Variants of a minibinder against an Acinetobacter Lrp/AsnC domain

The target, an Lrp/AsnC ligand binding domain-containing protein from Acinetobacter, offered a surface of strands, loops and an adjoining helix. A 73-residue minibinder covered it by pairing with exposed backbone and laying side chains over the nearby nonpolar patches.

Target sequence: MTIGLSCHSKESLSQFEDVITATDEVTECHTITGSVEYLLRVEVADIKSYKKFHTDVLGTIPSISSITSFLVMDTTKNRYTNL

Starting binder sequence: SPFEGSEMPRDENGNPVGMRTRFTQPIAESELDDILAYLDFYVAVDKNGNPRRVSRAEARRIVAAKLAAERAQ

A model of the two together, with the target as the first chain:
């Protein structure tokens, strides 16, 4: 999941990071290539819980301008995946 | 998850592709279309760790094949 922010002030960045740090579903958070964009690893039980994460966690952060969710699949038989 | 890699492969746009959503419950086949519809894009990783964006239809085939293989066990 990638997150873009509409405001890049220290206050907006800190607000985002404080919420994400307090959120158990987010297991990793990375900044991307010097931009003010974040890449999140999210673990939830199912799709219903994933939709709820968008509303209850990300929906509380007014500085978010974009959310991009994606799936990574290992196509080889001998590798485990992130389904 | 043992797939928590310390190195992140990047797509052709420079985005790390190792960051993803993980479901801790088994995916029911009836949920697959709802899951894929909620996501913005899909990445397949080959045996060399090279990421490729794939269509929703290809992602559906990959996931469906994995679920079928797991049931055959």
């Amino acid at each position: 999941m990638t997150i873009g922010l509409s405001c890049h002030s220290k206050e907006s960045l800190s607000q985002f990071e404080d919420v994400i740090t307090a959120t158990d579903e987010v297991t990793e958070c990375h900044t991307i290539t010097g931009s003010v964009e974040y890449l999140l690893r999210v673990e939830v039980a199912d799709i219903k819980s994933y939709k709820k994460f968008h509303t209850d966690v990300l929906g509380t952060i007014p500085s978010i301008s974009s959310i991009t969710s994606f799936l990574v699949m290992d196509t080889t038989k001998n590798r485990y995946t992130n389904l | 998850s043992p797939f928590e890699g310390s190195e992140m492969p990047r797509d052709e746009n420079g985005n790390p592709v190792g960051m993803r959503t993980r479901f801790t419950q088994p995916i029911a086949e009836s949920e697959l279309d709802d899951i894929l519809a909620y996501l913005d894009f899909y990445v397949a990783v080959d045996k060399n760790g090279n990421p490729r964006r794939v269509s929703r239809a290809e992602a559906r085939r990959i996931v469906a094949a994995k679920l079928a293989a797991e049931r055959a066990q």

All structures and binding changes described here were predicted computationally, and none was confirmed by measurement. Each mutant was compared with the parent sequence, meaning the best design up to that point.

1. Variant F3N/D40L was annotated as affinity-lowering in the prediction. Binder F3 had no stable contact, whereas binder D40 lay against target T68 and hydrogen-bonded to the S69 backbone. Leucine's side chain cannot form that bond, a possible cause, but the mutations were not separated and the mutant could not be placed reliably.

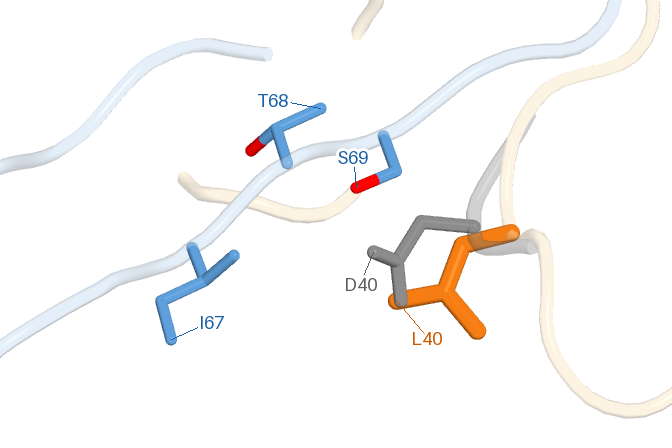
D40L near target I67, T68 and S69, with the old side chain gray, the new one orange and target residues blue. Dashes in these pictures mark polar contacts in a single prediction; some don't hold up in repeat predictions, and the text doesn't count them.

2. Model output for R10Q indicated essentially unaltered binding. The binder's loop arginine only grazed target I32, and glutamine brushed T31, I32 and T33 just as lightly, so neither seemed to contribute much. The parent sequence was kept.

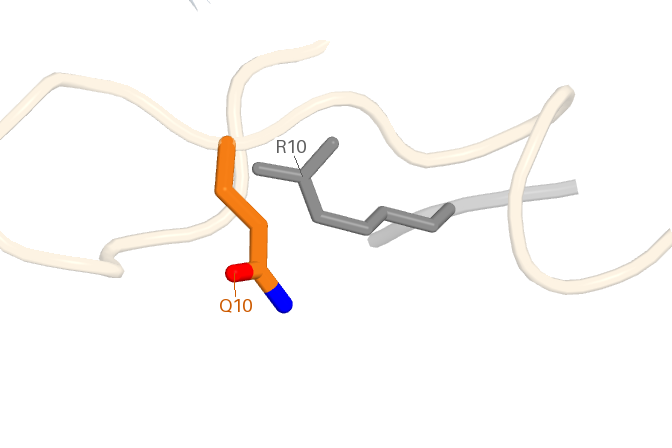
R10Q, with no target residue close enough to be drawn.

3. In the Q25R variant, predicted recognition of the target was about equal to that of the parent sequence. In this binder loop, arginine preserved the backbone bond and packing with target A45 and added a salt bridge to D46. Water may have offset the value of that charge pair, and the mutation was dropped.

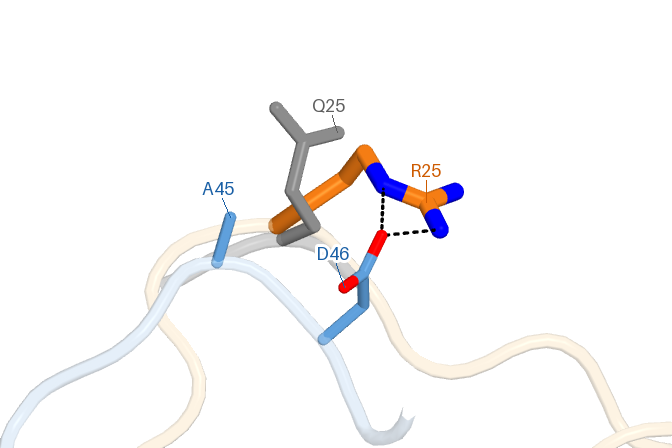
Q25R beside target A45 and D46.

4. Relative to the parent sequence, Y38L/L39H was predicted to bind about the same. On the binder's first helix, L38 retained tyrosine's contacts with target I47, Y50 and K51, lost H54 and gained a backbone bond to S69. Binder H39 covered target S69, F70 and L71 as leucine had, while binder D34 lost its salt bridge to target K51. Gains and losses may have cancelled; neither mutation was kept.

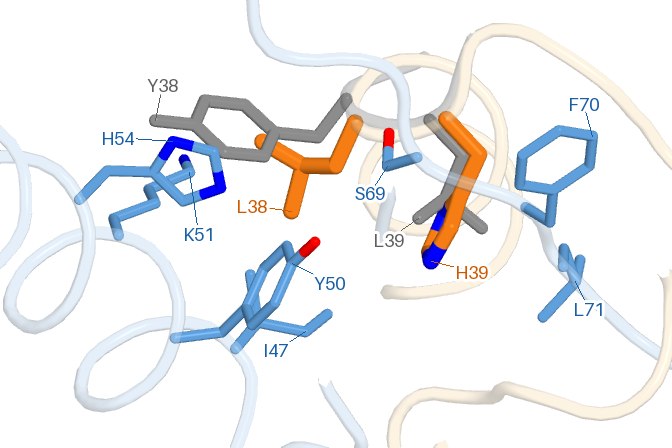
Y38L and L39H among target I47, Y50, K51, H54, S69, F70 and L71.

5. Binding-wise, the I27V variant was modelled as roughly unchanged. Shortening this binder loop residue removed its contact with target L83, which suggested that the contact mattered little. The parent sequence stood.

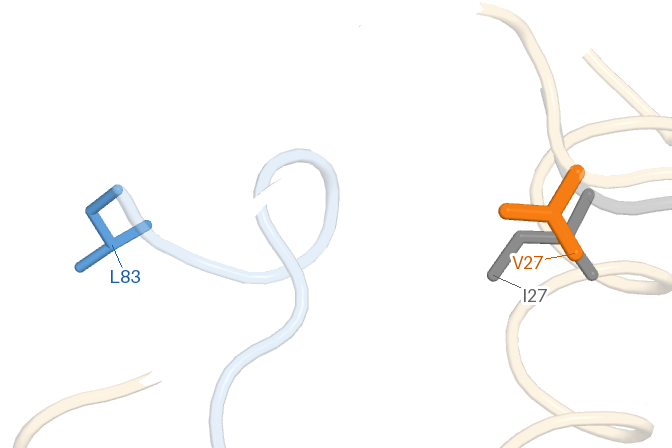
I27V beside target L83.

6. Variant R10T was computationally annotated as affinity-preserving. Threonine gave up arginine's faint contact with target I32 and found no lasting replacement. As with glutamine, the position appeared peripheral, and arginine stayed.

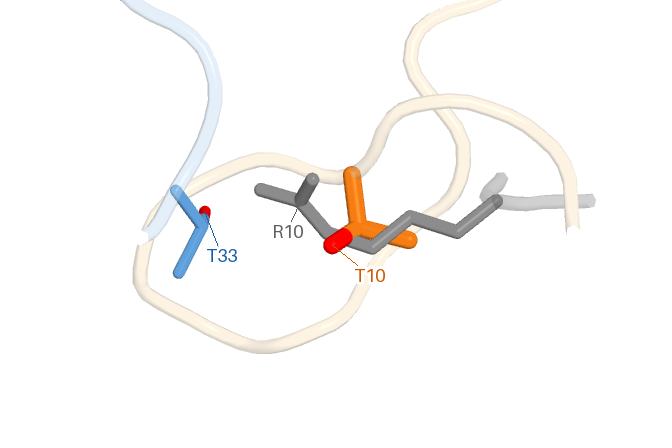
R10T near target T33.

7. Model output for F23R showed impaired binding. On the binder's first strand, F23 had rested against target V44, D46 and I47. The rejected mutant gave no dependable pose, but a charged side chain plausibly suited this largely nonpolar site poorly.

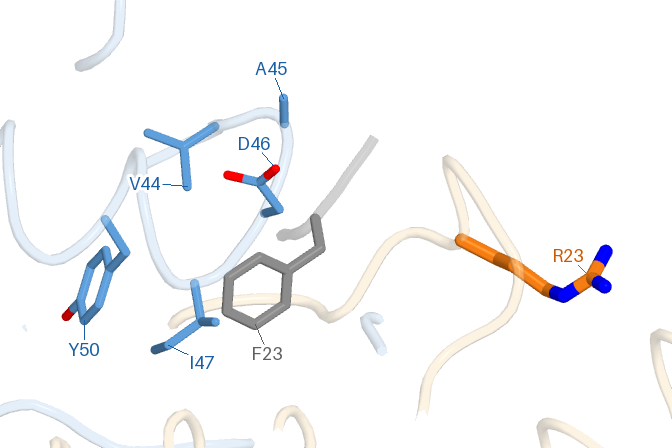
F23R overlaid on the earlier pose, with target V44, A45, D46, I47 and Y50.

8. In the F3Y variant, computed recognition roughly matched that of the parent sequence. Unlike phenylalanine, the loop tyrosine settled on target F70, and binder M8 and P9 reached target V72 and F70, respectively. This extra packing brought no evident benefit, and the mutation was set aside.

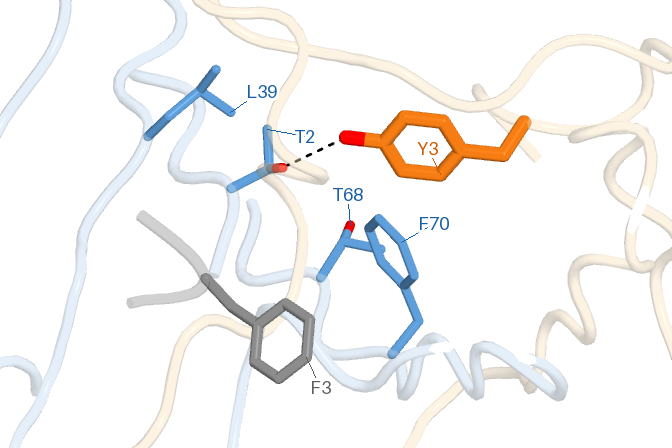
F3Y with target T2, L39, T68 and F70.

9. Relative to the parent sequence, F23H was expected to bind worse. Histidine kept a ring at the position facing target V44, D46 and I47, yet again no reliable pose emerged. Together with the arginine mutant, this implied that the site favored a large hydrophobic group, and phenylalanine remained.

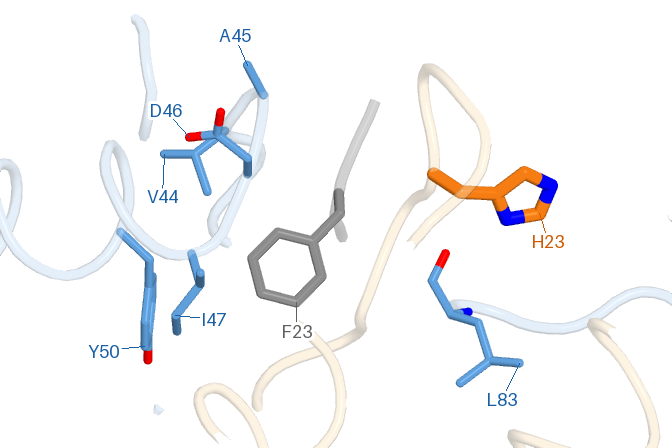
F23H overlaid on the earlier pose, with target V44, D46, I47, Y50 and L83.

10. Binding-wise, V45R was predicted to change little. This position on the binder's second strand kept its backbone pairing with target M73 and T75, while arginine added packing on V72 and a salt bridge to D74. The backbone probably mattered more than the side chain, and valine was retained.

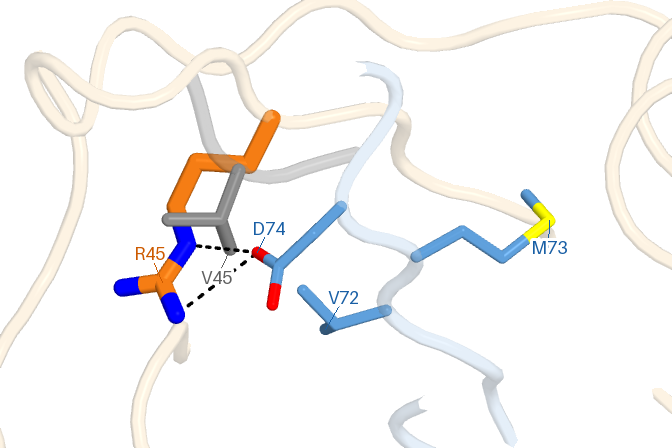
V45R beside target V72, M73 and D74.

11. Variant E4D/R20L was annotated as preserving predicted affinity. Neither acid at binder position 4 engaged the target steadily. Binder L20 kept the backbone bond to target V42 but exchanged arginine's contacts with N82 for packing on target L39 and F70. The binder's own L39 lost its contact with that phenylalanine, so packing may simply have been redistributed. Neither loop mutation was carried forward.

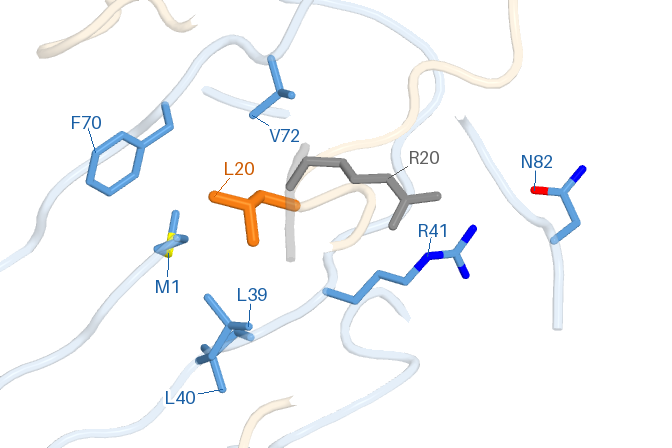
R20L among target L39, R41, F70, V72 and N82.

12. Model output for M19R pointed to similar binding. The binder's loop methionine had lain across target E28, H30, L39 and R41; arginine instead met N82, while binder R20 gained contact with target F70. The loop seemed able to rearrange at little cost, and the parent sequence stayed.

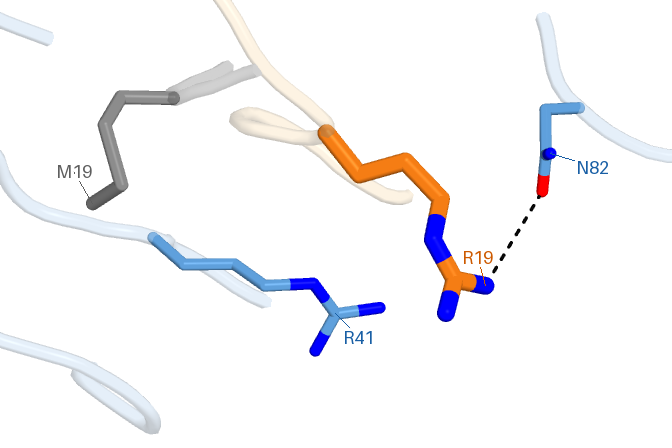
M19R with target R41 and N82.

13. In the S6V variant, predicted recognition was improved over the parent sequence. Serine had made no persistent contact, but valine packed against target H30 and its backbone bonded to T31 and T33. Nearby, binder F3 met target Y38, binder E4 paired with target T31, and binder P9 reached target L39. Valine's branched side chain favors an extended backbone and may have helped this loop align with the target strand. S6V entered the parent sequence.

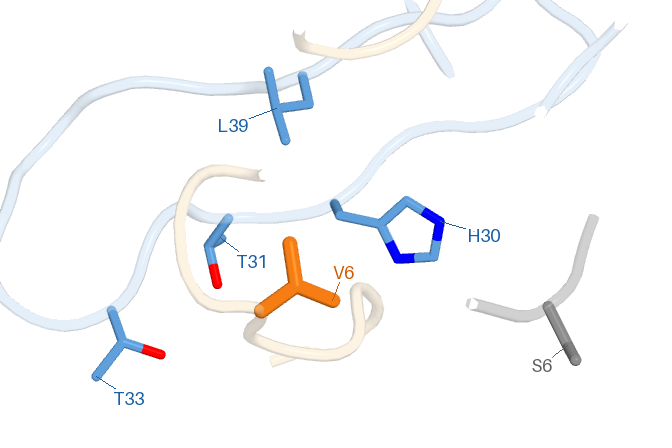
S6V with target H30, T31, T33 and L39.

14. Relative to this parent sequence, V6A was predicted to bind worse. Alanine lost valine's hold on target H30, T31 and T33, and the contacts of binder F3 with target Y38 and binder E4 with target T31 also disappeared. A nonpolar methyl group was apparently insufficient, pointing to a need for bulk or branching. Valine stayed.

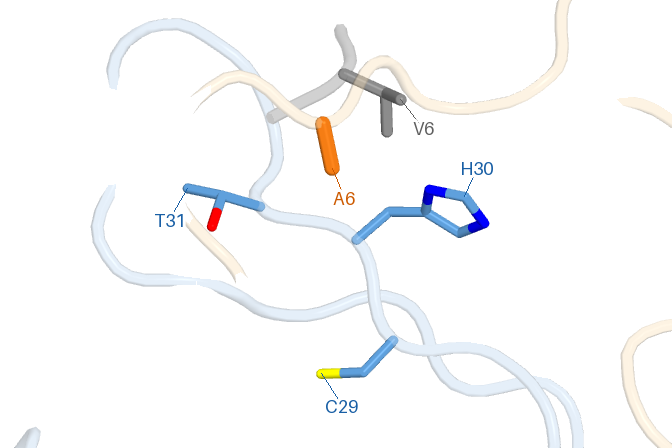
V6A beside target C29, H30 and T31.

15. Binding-wise, R20Q was computed to be about neutral. Glutamine lay on target V72 as arginine now did, but lacked its hydrogen bond to the N82 backbone. That bond therefore looked dispensable, and the parent sequence was unchanged.

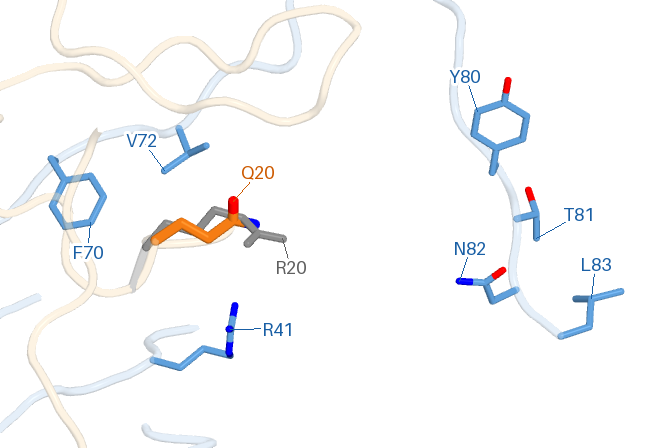
R20Q among target R41, F70, V72 and N82.

16. Variant R20T/F41H was annotated as affinity-enhancing in the prediction. Binder T20 stayed on target V72 and traded the N82 bond for backbone pairing with V42. On the binder's second strand, H41 kept the backbone bonds to target S69 and L71 and the packing on F70, but left T68. Elsewhere, binder T21 paired with target F70, and binder I35 and L39 gained packing on target L71 and Y50, respectively. The interface may have seated more closely, although this mutant alone could not show which mutation was responsible. Both were carried forward.

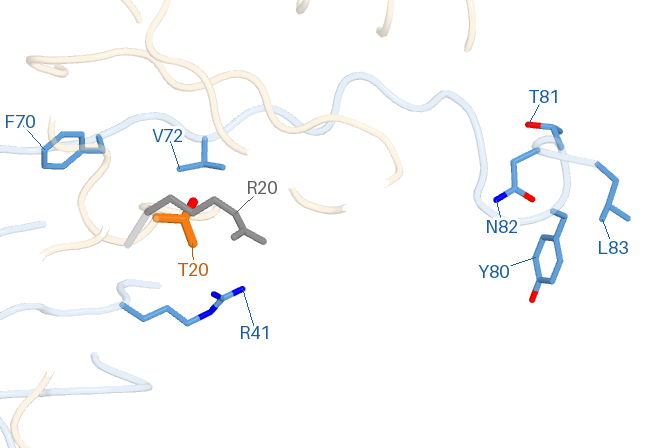
R20T among target R41, F70, V72 and N82.

17. Model output for T20R showed improved binding. The restored arginine still lay on target V72, but lost threonine's backbone bond to V42, and both it and binder R22 came near the similarly charged target R41. These contacts did not explain the gain. The reversion was kept, and it implied that F41H had supplied the preceding improvement.

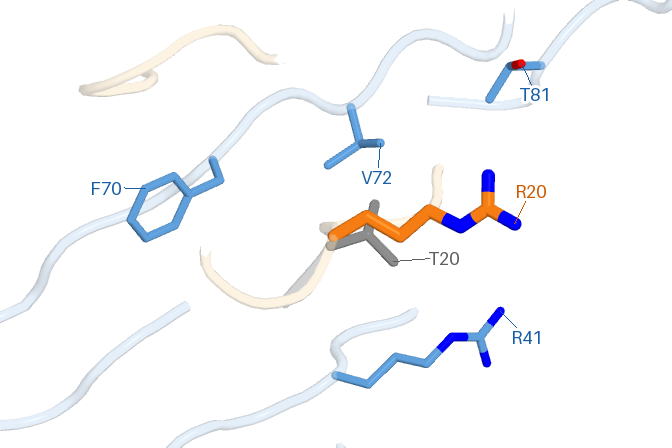
T20R with target R41, F70, V72 and T81.

The best design differed from the start only by S6V and F41H, and was predicted to bind far better, in a confidently modelled pose.

Final binder sequence: SPFEGVEMPRDENGNPVGMRTRFTQPIAESELDDILAYLDHYVAVDKNGNPRRVSRAEARRIVAAKLAAERAQ

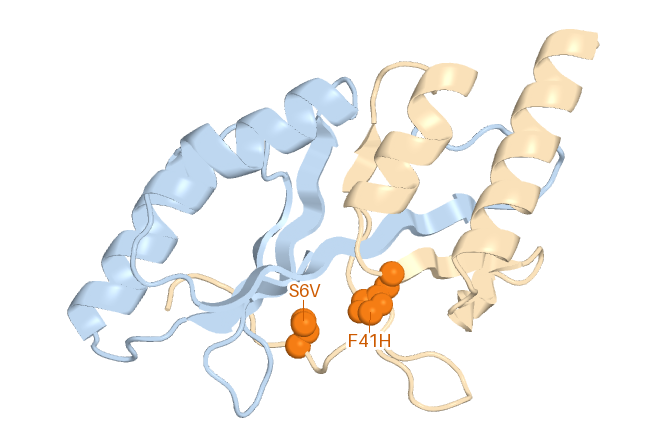
The final complex, with the target pale blue, the binder pale orange and the side chains changed by S6V and F41H as orange spheres.

Overall, the predictions favored a binder built on backbone pairing: binder positions 4 and 6 along target T31 to T33, positions 22 to 25 along target V42 to A45, and positions 40 to 45 along target S69 to T75. Among binder side chains, they favored valine at 6 against target H30, phenylalanine at 23 against target V44 and I47, and the smaller, more polar histidine over phenylalanine at 41 beside target F70. Nonpolar residues on the binder's helices covered target I47 and M73. At binder position 20, arginine outranked threonine, although glutamine and leucine had been tolerated in earlier backgrounds.

The predictions disfavored small residues at binder position 6, charged or polar replacements at 23, and the combination F3N/D40L. Added salt bridges to target D46 or D74 brought no predicted advantage, so a new contact alone was a poor guide to a better design.